The target is an abasic site processing protein from Alphaproteobacteria, with the sequence: MCNDYEQHIRYAEYLRALEEQGLAAPPHQSEADLPRADDVRIGDLAPVMRAEGEGVVALSSMRFGFPPPASAKGGKKGGPVFNFRSEGRSFAQSRRCLIPASAFFEFTGTKYPKAKHRFTLKDAPFLCIAGLWRDVGREAAGEGEKSNQPPAFTMLTTAPGPDVAPIHDRQVVVLRPEDWRHWLHLTKPEADLLRPLPAGSLAVEEVRSGSD

The starting design is a helical minibinder of 93 residues: GPLTKAQIRKRVQEDYIVLGHLYEVYANAIDAAKKKGGKKGEKKVKENEKRLALVKKLTKVVDAYLGSGSPAALAALIATFDANPAEYEEIKQ

Backbone model:
């Protein structure tokens, strides 16, 4: 399960990547809308890409992890929902998003500190993780009142591909740039999008040794 | 009073989120039990597969209703949840 990622994308690089795919940012977005972070963790705000019509991709500030469902009891089932398994589900009626990242992290070991592994997409300036988003915090609002909480997002996961399988038994769904539009608008079959990339697509580096 | 269509959809969207979370919980429990193995692991796999099967069944009717919003899809959703009320409450704990 992925609960930590890196966002070091330069805005010029982001715009170039969009342009190469025939996509554009809204006219009033800027570098301030793509803040950098060494670690984006559950509960942190981060930039998330969503469609604003055909061919336009906006960055929105969203919180990593859906708040626990109101009906949940305590314990494990009451925690934030930061990953969703993609198998056996349809997202045609979901609010889809892309999570831009320079890298994502996975951890191994049974004792803290755990070994930290950094994954990057080869031959690309950055990667996008397929995600879902929702509005939060409207339940107590009166008529005409806007929510004062940011939207939240979660990451879709799939079975691990060859590059991730040695490290973890699940992986986030990584989309190459040519599939960004197809995920946002669901113009390809979900099975062709929500799957691990071929062997050799991701590079992995152990960036911290574990105590085990 | 009776719920509006928007209020019904909002409650069903909460179940969509709950079912996604429960899918994660039970799928991870099955994977862990398979790695453990043995009779104890096999028992846990069977128990959690039953729970995951209910999650999938409820997810199907939730997805259908959120997709169409039709009275027929809502009726199927209600019937499916009403056939499994104690089981659904149990798996949420």
């Amino acid at each position: 399960m992925c609960n930590d990622y890196e966002q070091h994308i330069r805005y010029a690089e982001y715009l170039r990547a969009l342009e190469e795919q025939g996509l554009a940012a809204p006219p009033h977005q800027s570098e301030a809308d793509l803040p950098r972070a060494d670690d984006v963790r559950i509960g942190d705000l981060a930039p998330v890409m969503r469609a604003e019509g055909e061919g336009v991709v906006a960055l929105s500030s969203m919180r990593f992890g859906f708040p626990p469902p109101a009906s949940a009891k305590g314990g494990k089932k009451g925690g934030p929902v930061f990953n969703f398994r993609s198998e056996g589900r349809s997202f045609a009626q979901s609010r889809r998003c892309l999570i831009p990242a320079s890298a994502f992290f996975e951890f191994t070991g049974t004792k803290y500190p755990k070994a930290k592994h950094r994954f990057t997409l080869k031959d690309a300036p950055f990667l996008c993780i397929a995600g879902l988003w929702r509005d939060v915090g409207r339940e107590a609002a009166g008529e005409g009142e806007k929510s004062n909480q940011p939207p939240a997002f979660t990451m879709l996961t799939t079975a691990p591909g060859p590059d991730v399988a040695p490290i973890h038994d699940r992986q986030v769904v990584v989309l190459r740039p040519e599939d960004w539009r197809h995920w946002l608008h669901l113009t390809k079959p979900e099975a062709d999008l929500l799957r691990p990339l071929p062997a050799g697509s991701l590079a992995v580096e152990e960036v911290r040794s574990g105590s085990d | 009073g009776p719920l509006t269509k928007a209020q019904i959809r909002k409650r069903v969207q909460e179940d969509y989120i709950v079912l996604g979370h429960l899918y994660e919980v039970y799928a991870n429990a099955i994977d862990a039990a398979k790695k453990k193995g043995g009779k104890k692991g096999e028992k846990k796999v069977k128990e959690n597969e039953k729970r995951l099967a209910l999650v999938k069944k409820l997810t199907k009717v939730v997805d259908a209703y959120l997709g169409s919003g039709s009275p027929a899809a809502l009726a199927a959703l209600i019937a499916t949840f009403d056939a499994n009320p104690a089981e659904y409450e149990e798996i949420k704990q």

The site consists largely of target loops, which carry Pro69, Lys73, Lys77, Val81, Arg89 and Gln93 or run beside them, together with a strand segment made of Asn83, Phe84 and Arg85. The binder meets this surface mainly with its first helix. Binder Val18 and His21 lie against the region from target Pro69 to Val81, while binder Tyr23, Glu24, Ala27, Asn28 and Asp31 gather around target Arg85.

Every structure and every verdict on binding here comes from computation, not experiment. Each mutant is made from, and compared with, the best design so far, called the reference.

The mutation E24A lowers predicted affinity. In the reference, binder Glu24 rests against target Asn83, Phe84 and Arg85, forming a hydrogen bond to the backbone of Arg85 and a salt bridge to its side chain. A methyl group can make neither bond. The mutant cannot be placed reliably on the target, plausibly because it lacks this polar anchor.

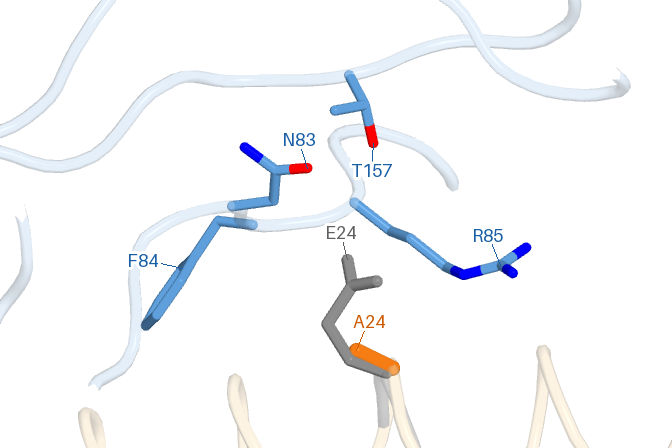
E24A laid onto the reference pose, with the old side chain gray, the new one orange, and target Asn83, Phe84 and Arg85 blue. Dashes in these pictures mark polar contacts in a single prediction; only those that persist from model to model count as bonds in the text.

With E24R, predicted affinity is again lower, and no dependable bound structure emerges. Arginine is long and polar, but it brings a positive charge to the place where a carboxylate pairs with target Arg85. An attraction probably becomes a repulsion.

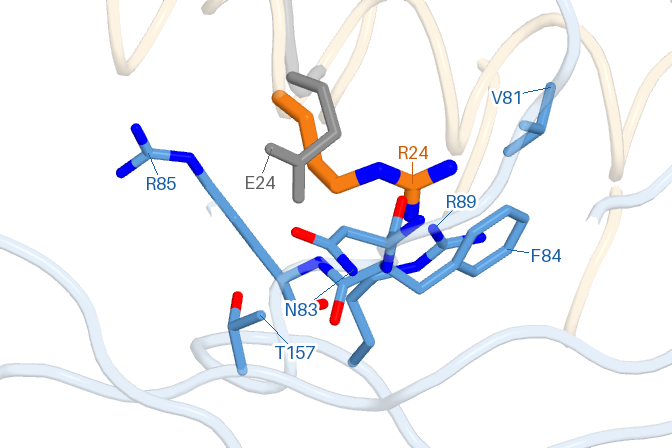
E24R on the reference pose, with target Val81, Phe84, Arg85 and Arg89.

Y16S leaves predicted affinity about the same. Binder Tyr16, in the first helix, hydrogen-bonds to target Ser94, whereas serine bonds to target Arg89. Elsewhere, binder Asp63 gains a salt bridge to that arginine, but the links from binder Asn28 to target Arg85 and from binder Lys35 to target Asp169 disappear. Gains and losses may cancel, and the starting design remains the reference.

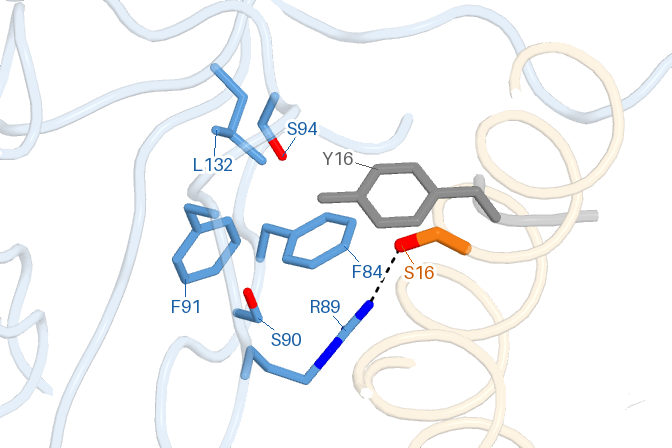
Y16S among target Phe84, Arg89, Ser90 and Ser94.

The double mutant Y23Q with E24V has lower predicted affinity. Both original residues lie against target Arg85, and without them the binding geometry is uncertain. Valine cannot reproduce the polar bonds of glutamate, which fits the earlier results at position 24, although the effect of Y23Q cannot be separated out.

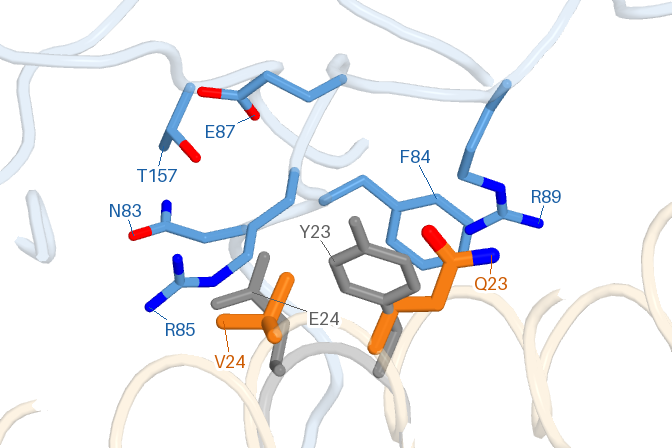
Y23Q and E24V on the reference pose, with target Phe84, Arg85, Glu87 and Arg89.

G67A raises predicted affinity and is carried forward. This position, in the binder's second helix, only grazes target Gln93 with either residue, so the contacts do not explain the gain. Alanine favors helical structure more than glycine does, and it may help by steadying the binder's own fold.

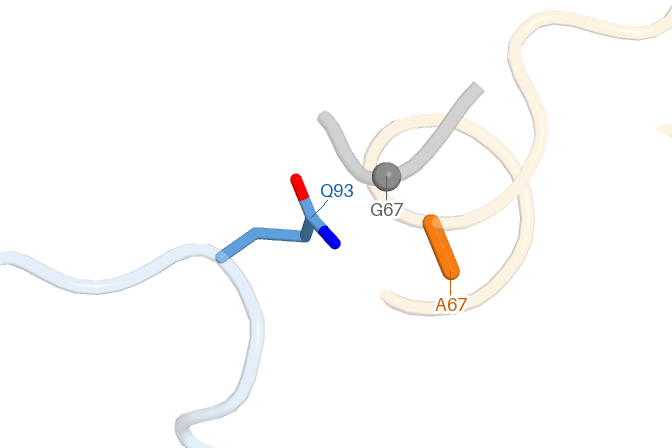
G67A beside target Gln93.

For K92L, predicted affinity is much higher, and this mutant becomes the reference. Lys92, in the binder's terminal loop, shares a backbone hydrogen bond with target Lys73, yet leucine makes no lasting contact at all. The new interactions appear on the first helix: binder Tyr16 meets target Gln93, and binder His21 and Leu22 engage target Lys76, though binder Glu24 loses its packing against target Arg85. The benefit therefore seems indirect, perhaps arising from how the helix settles against the target.

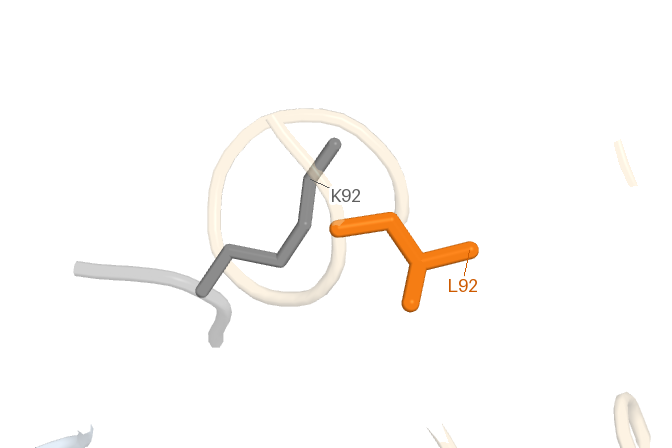
K92L, with the old binder laid onto the new pose and no target residue near enough to draw.

G20R gives much lower predicted affinity. Binder Gly20, in the first helix, just brushes target Phe84 and Arg89. Arginine reaches Phe84 and hydrogen-bonds to target Ser94, but it also puts its positive charge close to that of Arg89. The binder shifts, and its Tyr16 and His21 lose contacts. Bulk and repulsion probably cost more here than the added interactions repay.

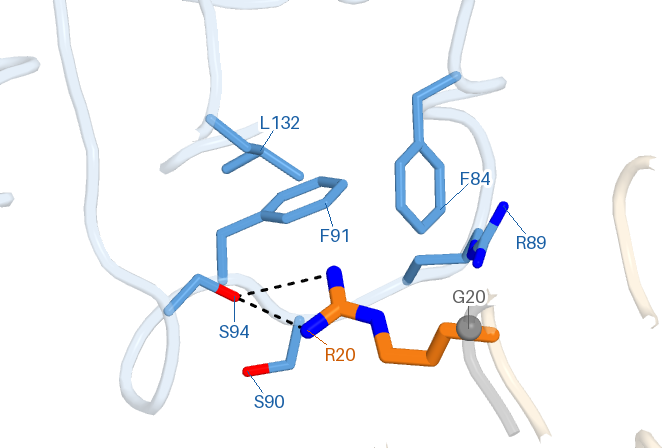
G20R with target Phe84, Arg89 and Ser94.

Combining V18L and N28D lowers predicted affinity sharply and leaves the binder without a trustworthy placement. In the reference, binder Val18 sits against target Pro69, and binder Asn28 hydrogen-bonds to target Arg85. Leucine may fit the proline poorly, or aspartate may fail to stand in for the amide despite a charge that suits arginine. The pair does not reveal which mutation is responsible.

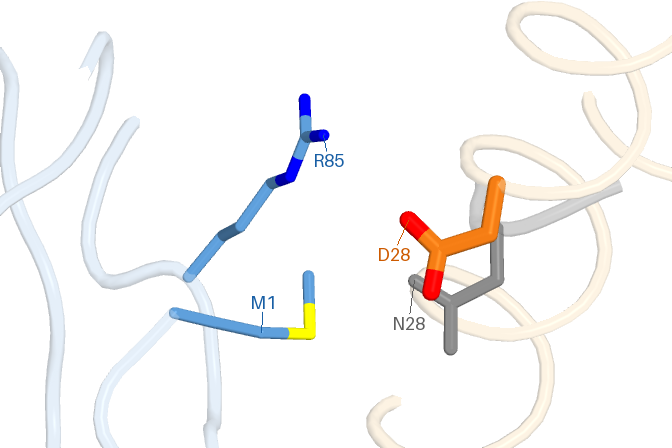
N28D with target Met1 and Arg85.

Together, Y16L and H21Y give higher predicted affinity, and both enter the reference. Binder Leu16 keeps the contact with target Gln93 but gives up the hydrogen bond to Ser94. At position 21, histidine touches target Pro68 and Pro69 and bonds to the backbone of Lys76 and Lys77. Tyrosine spreads across target Phe66, Pro67, Pro68, Pro69 and Val81, and bonds to the backbone of Gly79. Binder Glu24 also regains its packing against target Arg85. An aromatic ring with a polar tip suits a proline-rich patch edged by exposed backbone, but neither mutation is tested alone, so the gain belongs to the pair.

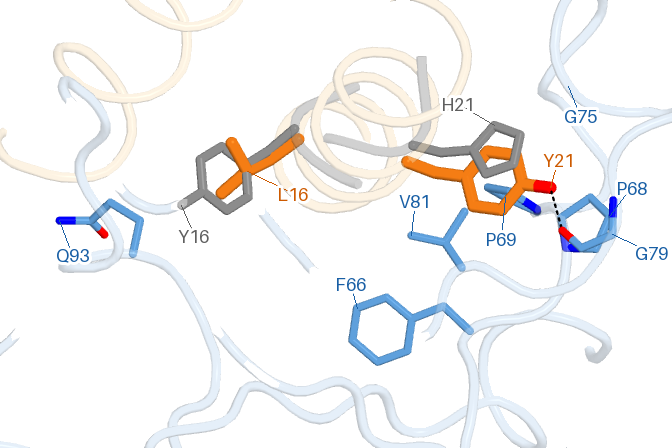
Y16L and H21Y with target Phe66, Pro68, Pro69, Gly79, Val81 and Gln93.

Predicted affinity is much lower with E24D. By now binder Glu24 forms salt bridges with target Arg85 and Arg89. Aspartate, shorter by a methylene group, retains the bridge to Arg89 and the backbone bond to Arg85, but loses the Arg85 salt bridge and the contact with target Val81. The binder moves, drawing its Ile17 away from target Pro69 and Glu139, and its Tyr21 from target Phe66. New contacts, including a salt bridge from binder Glu14 to target Arg134, do not compensate. Position 24 appears to need reach as well as charge.

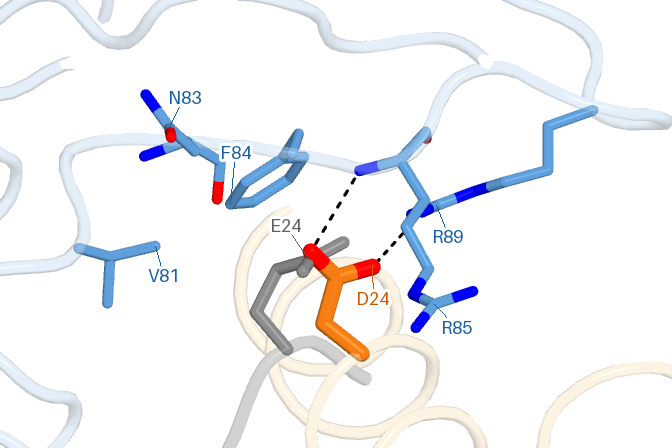
E24D with target Val81, Phe84, Arg85 and Arg89.

D63Q makes little difference to predicted affinity and is not kept. Binder Asp63, in the second helix, lies at the fringe of target Ser90 and Gln93. Glutamine adds a hydrogen bond to the Ser90 backbone, but at the edge of an interface such a bond may simply replace one made with water.

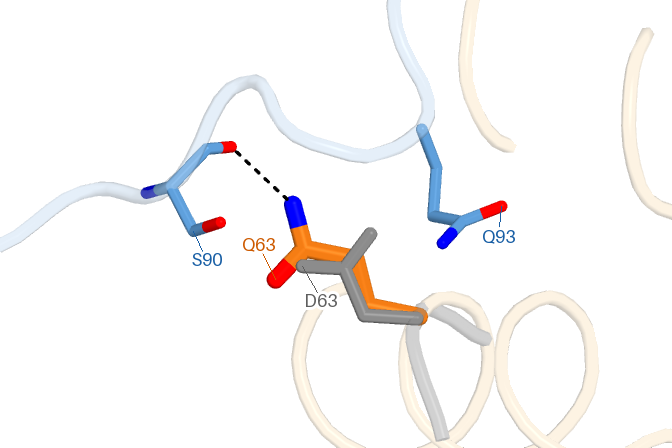
D63Q beside target Ser90 and Gln93.

The Y23E mutant has much lower predicted affinity and no well-defined bound position. Binder Tyr23 now lies against target Arg89. Glutamate could in principle pair with that arginine, but it lacks the broad face of a ring and brings negative charge near target Glu87. Either feature could account for the loss.

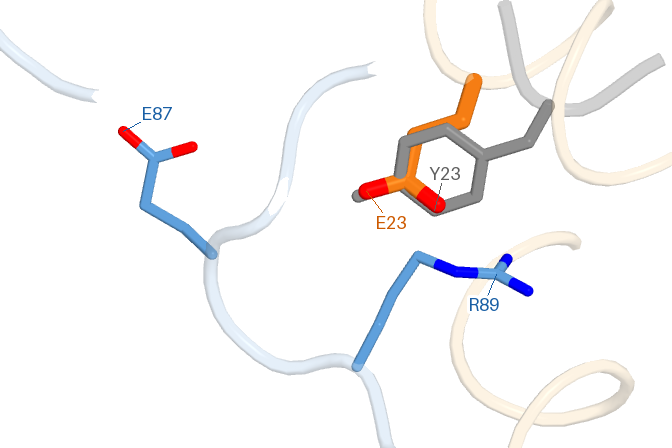
Y23E with target Glu87 and Arg89.

Pairing V18W with I91L lowers predicted affinity. Binder Val18 contacts target Pro69 and Ala72, whereas tryptophan retains only Pro69, and neighboring binder Ile17 parts from target Pro69 and Glu139. Binder Glu14 also ends up near the like charge of Glu139. In the fourth helix, position 91 loses a glancing contact with target Lys73. Crowding by the large indole is a reasonable explanation, though I91L may contribute.

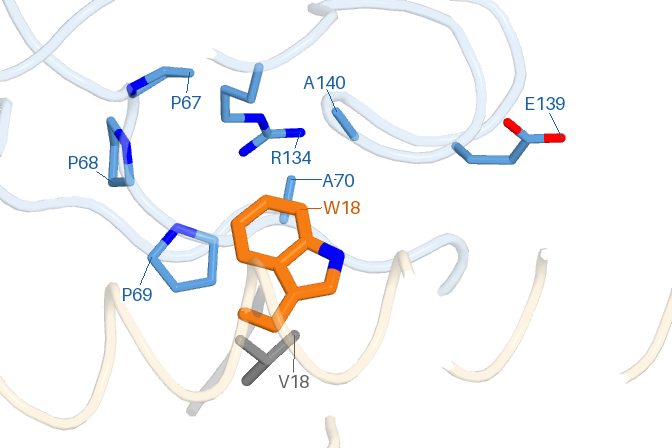
V18W with target Pro68, Pro69, Arg134 and Glu139.

With E90K, predicted affinity is essentially unchanged, and the reference stands. Binder Glu90, in the fourth helix, only skims target Lys73, and lysine finds no stable partner. So marginal a contact apparently tolerates even a reversal of charge.

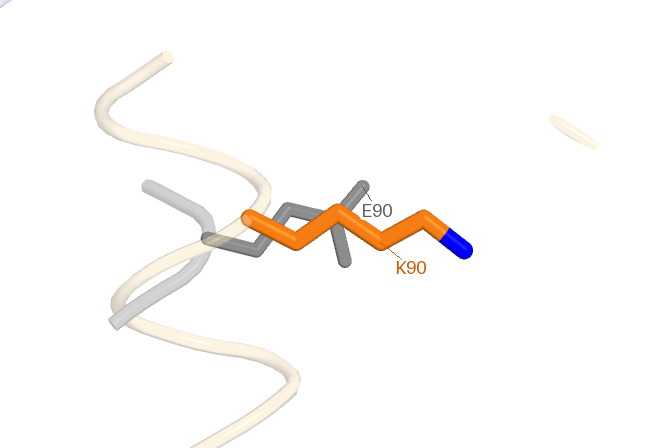
E90K, with no target residue close enough to be drawn.

N28S together with E90D gives much lower predicted affinity, and the complex can no longer be modelled with confidence. Serine may be too short to preserve the hydrogen bond from binder Asn28 to target Arg85, while position 90 has only its faint contact with target Lys73 to lose. The tolerance of E90K points toward N28S as the cause, without proving it.

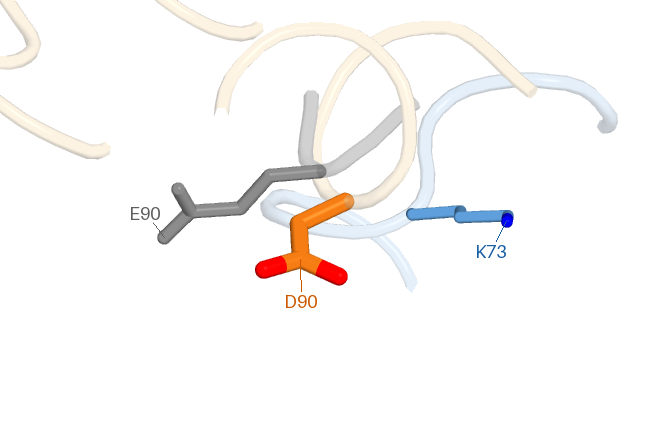
E90D on the reference pose, beside target Lys73.

L66H greatly lowers predicted affinity. Binder Leu66 extends from the second helix to rest against target Gln93, and the histidine mutant has no reliable binding mode. A polar, rigid imidazole may spoil that fit or disturb the packing of the binder's own helices.

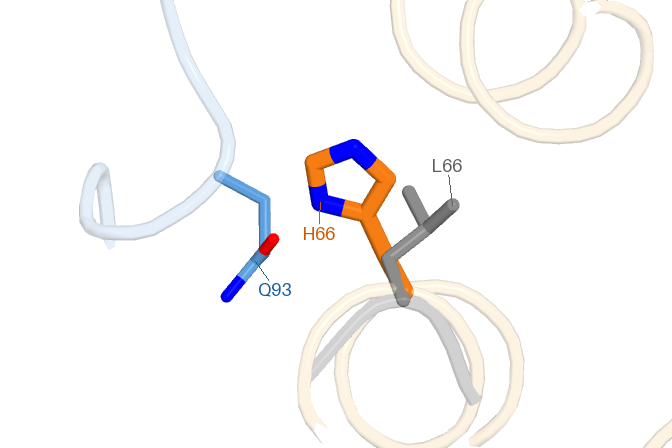
L66H on the reference pose, beside target Gln93.

Predicted affinity holds about level with P71A. This position, in the binder's third helix, has no persistent contact with the target before or after the mutation, which is consistent with the lack of effect. The reference keeps its proline.

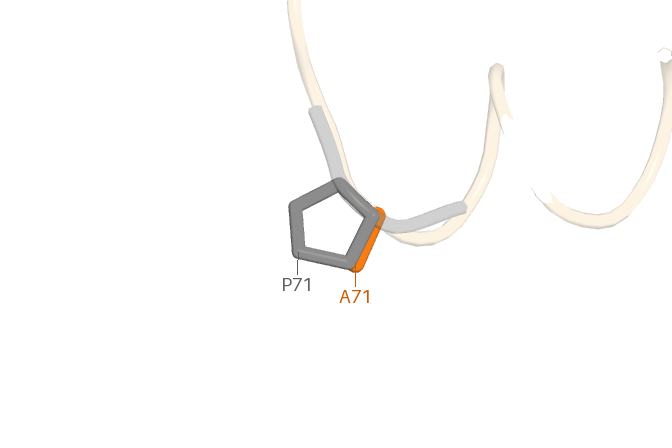
P71A, with no target residue within drawing range.

N28L makes predicted affinity much lower and leaves the bound arrangement unresolved. Leucine resembles asparagine in size and branching but cannot hydrogen-bond to target Arg85 through its side chain. This single mutation shows that binder position 28 matters in its own right. Taken with the double mutants containing aspartate and serine, it suggests a preference for a neutral amide of this length.

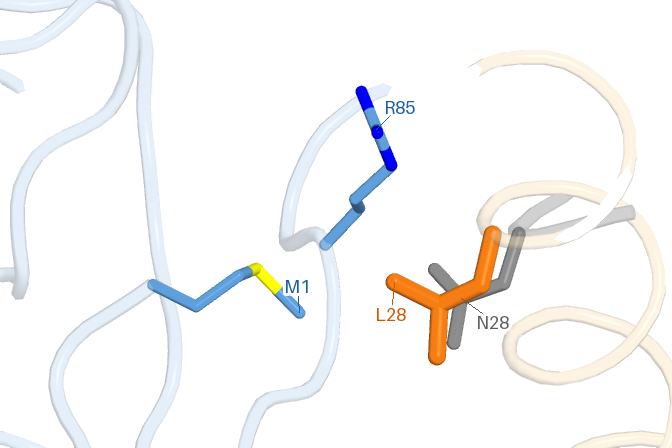
N28L with target Met1 and Arg85.

The best design overall carries Y16L, H21Y, G67A and K92L. Its predicted affinity is much higher than that of the starting design, and its interface is modelled with confidence. Its sequence is: GPLTKAQIRKRVQEDLIVLGYLYEVYANAIDAAKKKGGKKGEKKVKENEKRLALVKKLTKVVDAYLASGSPAALAALIATFDANPAEYEEILQ

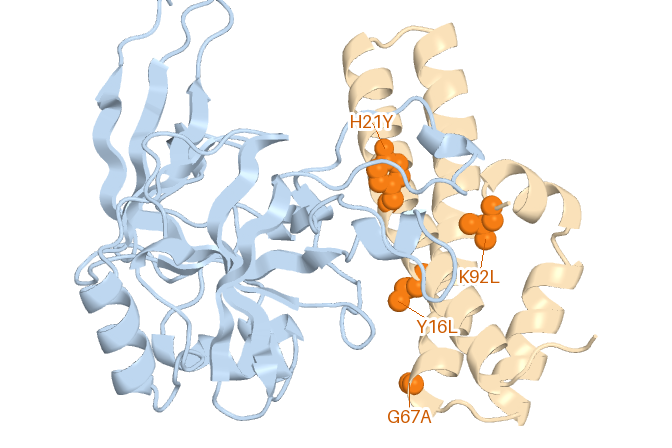
The whole final complex, with the target pale blue, the binder pale orange, and the side chains that differ from the start as orange spheres.

The predictions favor a binder that presents two kinds of chemistry along one helix. The polar part faces target Arg85 and Arg89. Binder Glu24 bridges these arginines and bonds to the strand backbone, and every replacement tried lowers predicted affinity, even aspartate. Binder Asn28 supplies an amide to Arg85, supported by Ala27 and Asp31, which are not varied, while binder Tyr23 lies against Arg89.

The nonpolar part faces the target loop from Phe66 to Pro69. Here the favored binder residues are an aromatic Tyr21 and a compact Val18, alongside the untested Ile17. Binder Leu16, introduced together with Tyr21, joins Leu66 against target Gln93. Away from the main contacts, the predictions prefer alanine at binder position 67 and leucine at 92, probably for indirect reasons.

They disfavor a large, positive side chain at binder position 20, an acid at 23, histidine at 66, and loss of either the length or the polar group at 24 and 28. Larger residues at 18 also call for caution, although they appear only in double mutants. The changes made singly at peripheral positions 63, 71 and 90 leave predicted affinity much as it is.